# Nanobody variants against a Cytophagia glyoxalase-family protein

An isoleucine on a β-strand, with other isoleucines and methionines nearby, marks a hydrophobic site on the target, a glyoxalase/fosfomycin resistance/dioxygenase domain-containing protein from Cytophagia. Polar and acidic residues in the neighbouring strands, loops and helix complete the site. The binder is a 120-residue nanobody (VHH), numbered sequentially rather than by an antibody scheme.

Target sequence: MNNLVSIVEIPVTNNNRAVKFYESILDIEIQSIDMQGTEMGIFPSDGQSASVVLTKGEGYEPASSGVLVHLNGGEDLEPILKKVEQFGGEILLSKTLIDEENGYFALFLDSEGNRMGLHSKK

Starting nanobody: QLQLVESGGGLVQPGGSLRLSCEASGFTFSETDMGWYRQAPGKQRELVAYINKFGLALYADSVKGRFTISRDNAKNTVYLQMNSLRPEDTAIYYCAKFVTRNKGETADYWGKGTPVTVSS

Predicted starting complex, target first:
Amino acid sequence: MNNLVSIVEIPVTNNNRAVKFYESILDIEIQSIDMQGTEMGIFPSDGQSASVVLTKGEGYEPASSGVLVHLNGGEDLEPILKKVEQFGGEILLSKTLIDEENGYFALFLDSEGNRMGLHSKK
Amino acid sequence: QLQLVESGGGLVQPGGSLRLSCEASGFTFSETDMGWYRQAPGKQRELVAYINKFGLALYADSVKGRFTISRDNAKNTVYLQMNSLRPEDTAIYYCAKFVTRNKGETADYWGKGTPVTVSS
Repeated sequence: MNNLVSIVEIPVTNNNRAVKFYESILDIEIQSIDMQGTEMGIFPSDGQSASVVLTKGEGYEPASSGVLVHLNGGEDLEPILKKVEQFGGEILLSKTLIDEENGYFALFLDSEGNRMGLHSKK
Repeated sequence: QLQLVESGGGLVQPGGSLRLSCEASGFTFSETDMGWYRQAPGKQRELVAYINKFGLALYADSVKGRFTISRDNAKNTVYLQMNSLRPEDTAIYYCAKFVTRNKGETADYWGKGTPVTVSS
């Protein structure tokens, strides 16, 4: 069985702030949908990998511990990571080699205080 | 000619279930995000369920866990399974199609609706 992750929900307390943060660091367009005062932000998808959704609502509390999601940092995560502090996040671990086969990772707090990772091959 | 034709509404007791259907025509259904709105008397229309072209389903908090949206691209049909119905779910339910406008998904066409009454 492949693709065991179907949906990743990133909890947010301010949807507009979180949308701006992720759009800016990843250079993507997040599609907003408003459901009776709950705003959700849907990351771009190709329909073959997990969907990523920013979610504001009861029970969605940003957290700096627990489950860690590593976002795809493209070819090189460094340009993304260097934008994190500019748009309201915090770098927790700079670009770090895993090994030649598995590439690099980094850790950051997003604008909402979630601990997040980045991964790239170079 | 754009058409969205809802069916499946009716009168049901609290705790009951209904399944709404929406048959679509006049646009490329498989490339279109869809949703269900509802409007109770004297209230503004509210989006309760949304499904994108890839099948990602999102729900308003008031219906989460009780309603399930689904789609069948071969039949150009979107469904809303409504379980554990409550009197506050009483409304006219509208199928809608969405377009992307400037970083947002906006409904640009609705059907005529199918009434749902939840009453003991």

All structures and binding changes described here come from computational prediction, and none is a laboratory measurement. Each variant is built on the current lead, the best design so far, and compared with it.

## F54Y

With F54Y in CDR2, the target is predicted to be held more tightly. The starting design cannot be placed reliably on the target, whereas this variant settles with binder Tyr54 against the target loop of Ser45, Asp46 and Gly47. The added hydroxyl may suit that polar loop, but without a dependable starting pose the cause remains uncertain. F54Y is carried forward.

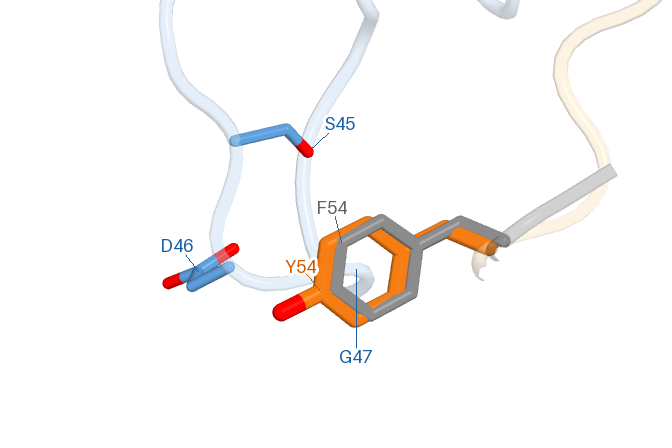
F54Y beside target Ser45, Asp46 and Gly47, with the old side chain in gray, the new one in orange and target residues in blue. The close-ups each come from a single predicted structure, whose polar contacts are dashed; the text counts only contacts that most of the models share.

## K103T

Set against the current lead, the K103T variant is indistinguishable in predicted binding. In CDR3, Lys103 forms a salt bridge with target Glu23, rests against Glu29 and shares a backbone hydrogen bond with Ser32. Threonine keeps no stable contact. The contacts do not explain why this loss costs so little, and Lys103 stays.

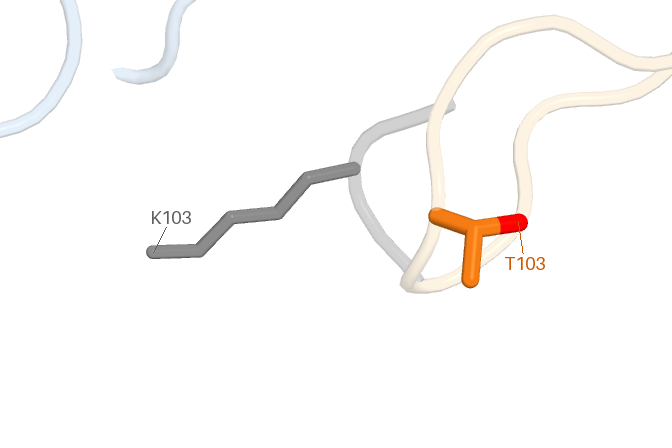
K103T, with the old binder laid onto the new pose and no target residue close enough to be drawn.

## G104K

The G104K variant is predicted to associate with the target more readily than the current lead. Glycine and lysine at this CDR3 position both only graze target Gln31 and Ser32, and binder Lys64 loses a hydrogen bond to target Tyr60, so direct contacts do not account for the gain. Lysine may restrain the loop or complement the site's acidic residues. G104K joins F54Y in the current lead.

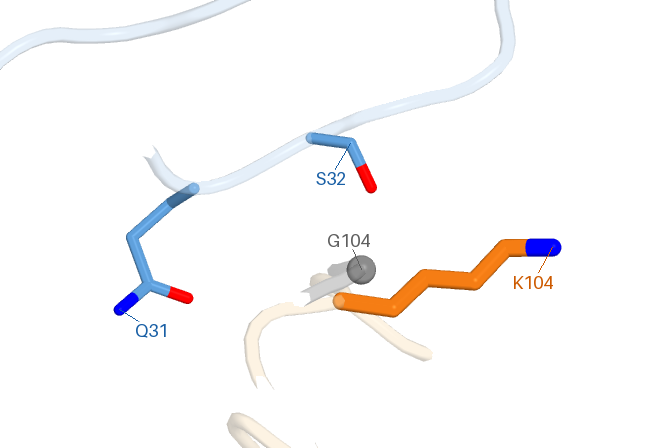
G104K with target Gln31 and Ser32.

## Y54N

With Y54N, modelled binding holds steady. Binder Tyr54 lies along target Ser45, Asp46 and Gly47, while the shorter asparagine reaches only Gly47. In this background, broad coverage of the loop by an aromatic ring appears dispensable. Tyr54 is retained.

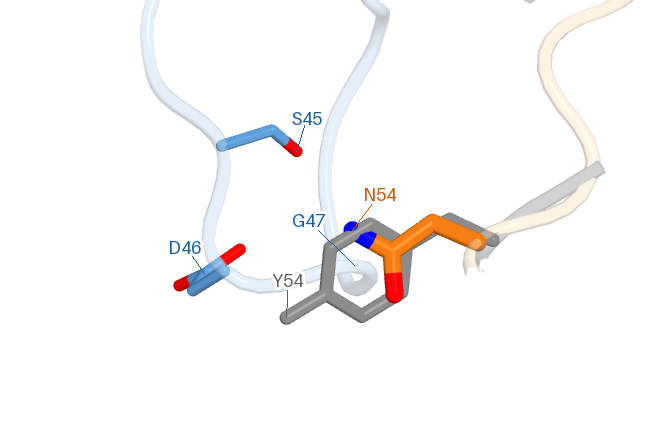
Y54N with target Ser45, Asp46 and Gly47.

## L56N

Should L56N be adopted, the target is expected to be held far more weakly. Leu56 in CDR2 nestles against target Ile7, Ile42 and Ser51, all on strands, and asparagine trades this packing for a hydrogen bond to Ser51. Elsewhere, binder Lys64 gains a salt bridge to target Glu9 and a hydrogen bond to Tyr60, while target Gln36 switches its hydrogen bond from the backbone of binder Leu47 to binder Glu46. These polar gains apparently cannot repay the lost hydrophobic contact, and Leu56 stays.

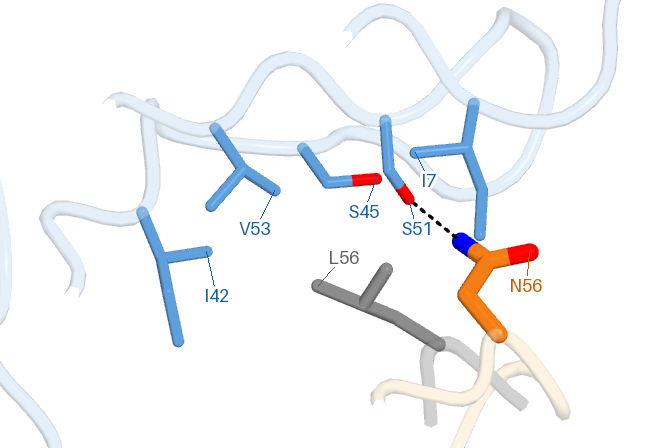
L56N with target Ile7, Ile42, Ser51 and Val53.

## L58F

Compared with the current lead, the L58F variant is far inferior in predicted binding. Leu58 in CDR2 sits against target Met40 and Ile42, and phenylalanine keeps both while adding Val53. Binder Phe98 also gains contact with target Ile33, but binder Leu56 loses target Ile42. The rigid ring may disturb the fit of its neighbours even as it reaches further. The mutation is not kept.

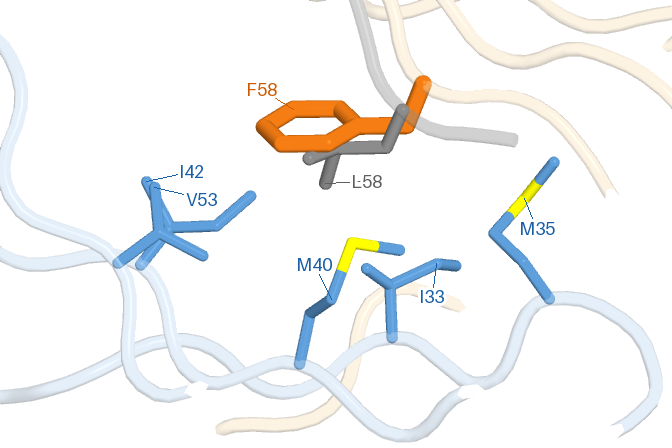
L58F with target Met40, Ile42 and Val53.

## Y54R/Y59I

The Y54R/Y59I variant is modelled to associate about as readily as the current lead. At binder position 54, arginine only brushes target Ser45 and Asp46, where tyrosine lies firmly on the loop. Tyr59, also in CDR2, has glancing contact with target Met35 and Met40, and isoleucine retains only that with Met35. Both positions seem tolerant, although opposing effects could cancel. Neither mutation is carried forward.

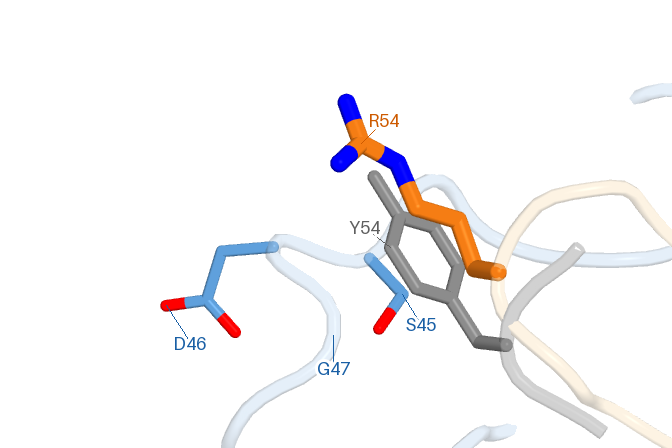
Y54R with target Ser45, Asp46 and Gly47.

## L56H

With L56H, computed binding drops. Histidine still meets target Ser51 but gives up leucine's contacts with Ile7 and Ile42. Target Gln36 again exchanges its hydrogen bond from binder Leu47 to Glu46, and binder Lys64 bonds to target Tyr60. The penalty is smaller than with asparagine, but both results suggest that a polar side chain is a poor partner for these isoleucines. Leu56 remains.

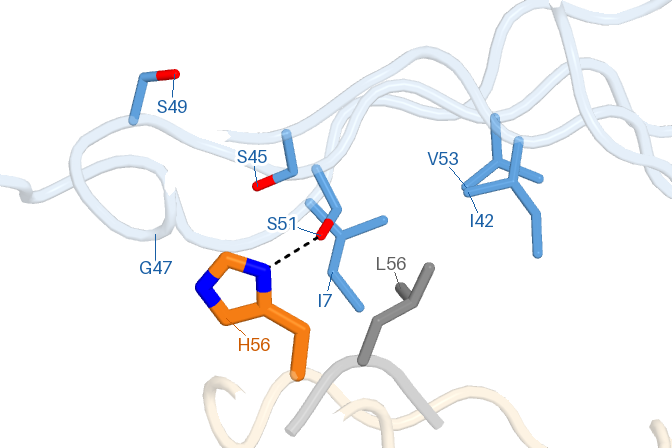
L56H with target Ile7, Ile42, Ser51 and their neighbours.

## Y54L

Should Y54L be adopted, the target is predicted to be held about equally tightly. Leucine keeps contact with target Ser45 and Gly47 but not Asp46, and binder Lys64 gains a hydrogen bond to target Tyr60. Since leucine and asparagine both serve, the current lead seems to need neither the ring nor the hydroxyl, which leaves the earlier gain over phenylalanine unexplained. Tyr54 stays.

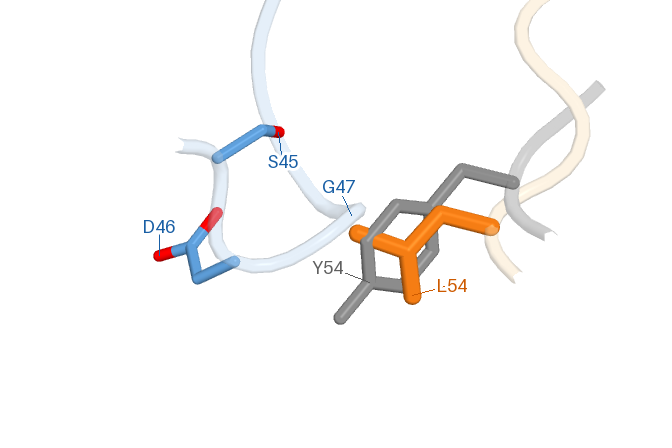
Y54L with target Ser45, Asp46 and Gly47.

## L58W

Against the current lead, the L58W variant shows far inferior predicted binding. Whereas binder Leu58 fits against target Met40 and Ile42, the tryptophan variant has no dependable bound arrangement. Taken with L58F, this suggests that the space over the strands cannot comfortably house an aromatic ring. The current lead is unchanged.

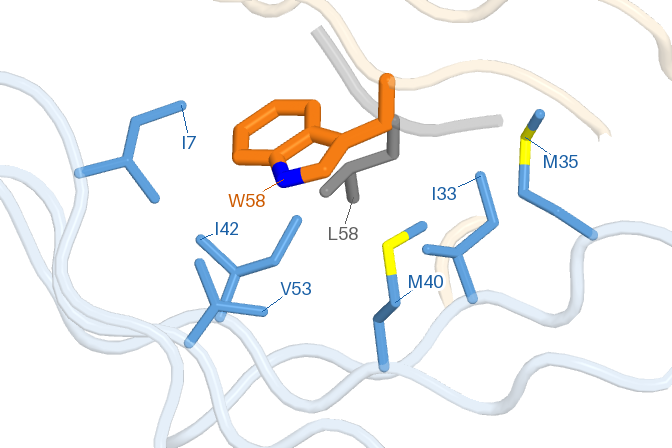
L58W with target Met35, Met40, Ile42 and their neighbours.

## L58I

The L58I variant is expected to associate less readily than the current lead. Isoleucine preserves the contacts with target Met40 and Ile42 and adds Met35, while binder Lys64 gains its hydrogen bond to target Tyr60. Nothing in these contacts explains the decline. Because the two side chains are isomers, shape is a plausible cause: branching next to the backbone may fit less well. Leu58 is kept.

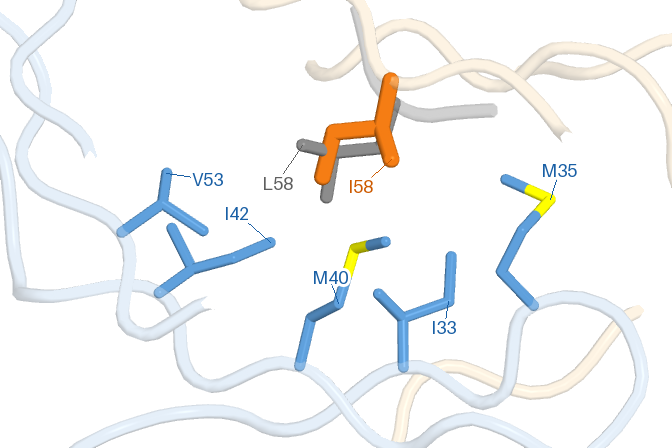
L58I with target Met35, Met40 and Ile42.

## L58A

With L58A, modelled binding falls. Alanine touches target Met35 and Met40 but no longer reaches Ile42. Binder Leu56 also loses target Ile7 and Ile42, and the backbone of binder Leu47 loses its hydrogen bond to target Gln36. Leu58 therefore seems to help seat the surrounding interface, and it stays, having outranked larger, smaller and differently branched replacements.

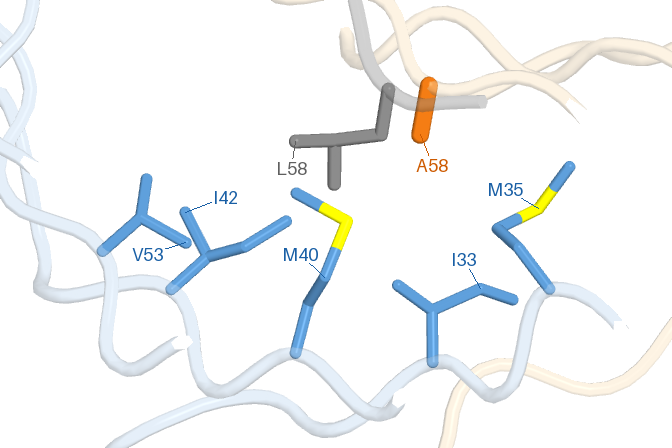
L58A with target Met35, Met40 and Ile42.

## Y59F/F98I

Should Y59F/F98I be adopted, the target is predicted to be held more tightly. Binder Phe59 skims target Met35 and Met40 just as tyrosine does. In CDR3, Phe98 has marginal contact with target Ile33, and Ile98 has no persistent partner. Binder Leu47 loses its backbone hydrogen bond to target Gln36, and binder Leu56 loses target Ile42. The contacts offer no explanation for the gain, and neither mutation can be credited alone. Both enter the current lead.

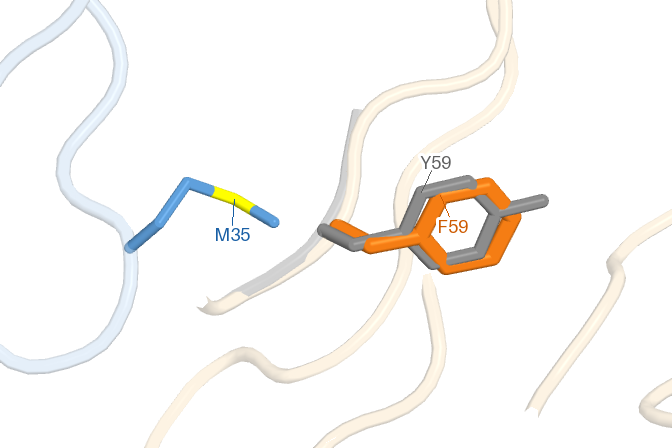
Y59F with target Met35.

## E105I

Set beside the current lead, the E105I variant is inferior in computed binding. Glu105 in CDR3 shares a backbone hydrogen bond with target Ser32 and leans on Ile33. Isoleucine keeps only the Ile33 contact, and the nanobody shifts. Binder Asp33, Tyr50 and Asn52 gain hydrogen bonds to target Gln31, while binder Glu46, Leu47 and Tyr50 lose their packing against target Gln36, Ile33 and Ile42, respectively. Glutamate may help maintain the original seating, and it is retained.

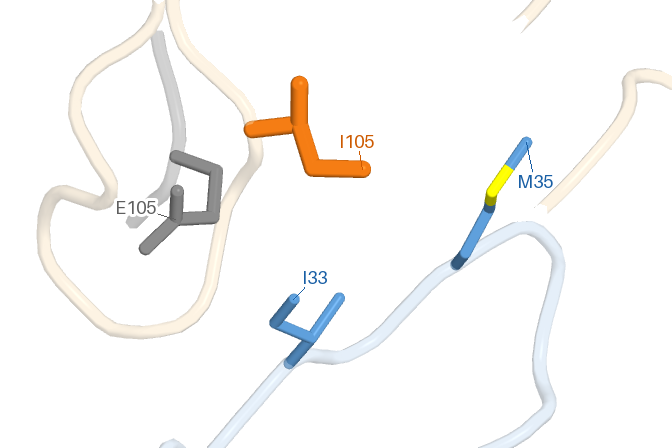
E105I with target Ile33 and Met35, the old binder laid onto the new pose.

## Y54R/E105Y

The Y54R/E105Y variant is predicted to associate far less readily than the current lead. Binder Arg54 contacts only Gly47 of the target loop. Binder Tyr105 keeps the backbone bond to target Ser32 and the Ile33 contact, and extends to Gln31 and Ile42. Meanwhile, binder Tyr50 loses target Ile42 and binder Leu56 loses target Val53, so the new ring may displace existing packing. The earlier tolerance of Y54R points toward E105Y as the cause, though no variant isolates it. Neither is kept.

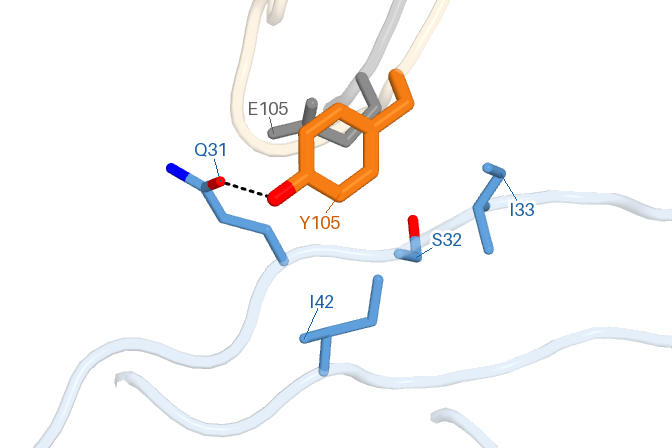
E105Y with target Gln31, Ser32, Ile33 and Ile42.

## Y54D/K104L

With Y54D/K104L, modelled binding drops sharply. In the current lead, Tyr54 covers the target loop around Asp46, and Lys104 lightly contacts target Gln31, Ser32 and Glu39. The variant cannot be positioned with confidence. Adding a negative charge near one acidic residue while removing a positive charge near another could be unfavorable, but the two effects cannot be separated. Both mutations are set aside.

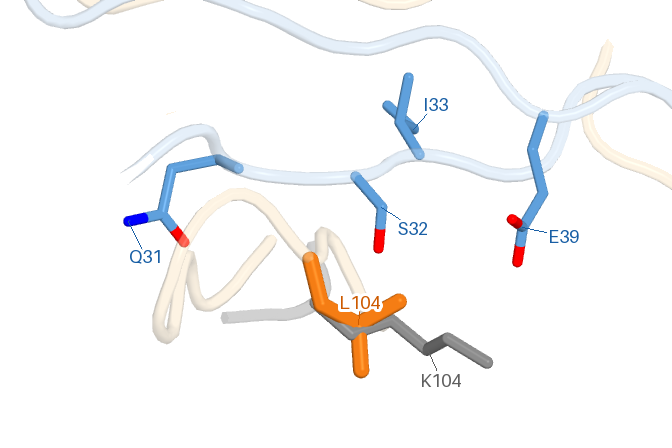
K104L with target Gln31, Ser32, Ile33 and Glu39, the variant laid onto the earlier design's pose.

## Y50V/L56Y

Should Y50V/L56Y be adopted, the target is expected to be held far more weakly. In the current lead's CDR2, Tyr50 lies against target Ile33 and Ile42, and Leu56 against target Ile7, Ser51 and Val53. No reliable complex emerges for the variant. Valine may leave a gap and the new tyrosine may crowd the strands, although their separate roles are unknown. The current lead stands.

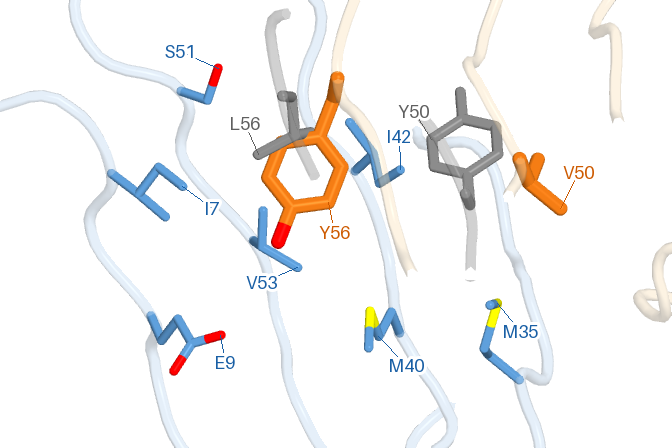
Y50V/L56Y with target Ile7, Ile42, Ser51, Val53 and their neighbours.

## F54Y/Y59F/F98I/G104K

The best design of the series carries F54Y/Y59F/F98I/G104K. Its predicted binding is far better than that of the start, and its interface is modelled with moderate confidence.

Final nanobody: QLQLVESGGGLVQPGGSLRLSCEASGFTFSETDMGWYRQAPGKQRELVAYINKYGLALFADSVKGRFTISRDNAKNTVYLQMNSLRPEDTAIYYCAKIVTRNKKETADYWGKGTPVTVSS

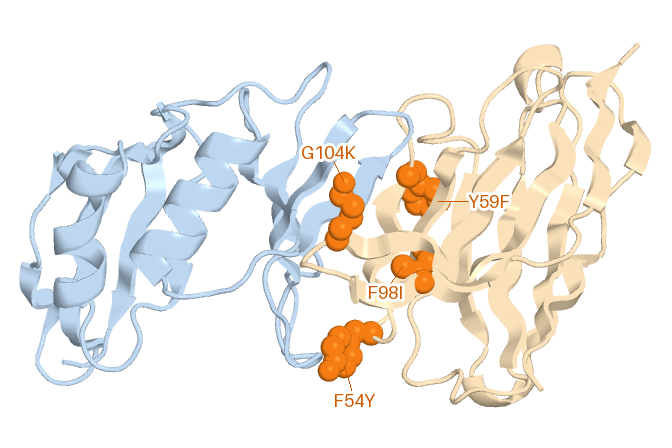
The whole final complex, with the target in pale blue, the binder in pale orange and the side chains that differ from the start as orange spheres.

## What the target wants from a binder

The predictions favor a closely fitted hydrophobic centre in CDR2. Binder Leu58 covers target Met40, Ile42 and Val53, binder Leu56 covers target Ile7, Ser51 and Val53, and binder Tyr50 covers target Ile33 and Ile42. Leucine is preferred over every alternative tried at 56 and 58, while the case for Tyr50 rests on its contacts and a paired mutation. In the framework, whose contact positions are not varied, Leu47 meets target Ile33 and Met35, and binder Glu46, Val48, Ala60 and Ser62 surround target Gln36.

In CDR3, Lys103 and Glu105 form backbone hydrogen bonds with target Ser32. The predictions favor glutamate at 105 and lysine over glycine at 104, whereas the salt bridge from Lys103 to target Glu23 appears dispensable. Binder position 54 favors tyrosine over phenylalanine but accepts asparagine or leucine once Lys104 is present. Binder Phe59 and Ile98 are favored as a pair despite little direct contact.

The predictions disfavor polar residues at binder position 56, aromatic, small or β-branched residues at 58, and isoleucine or possibly tyrosine at 105. They also caution against making 54 and 104 jointly more negative. On this surface, they favor preserving the fit over the target's strands above adding further contacts.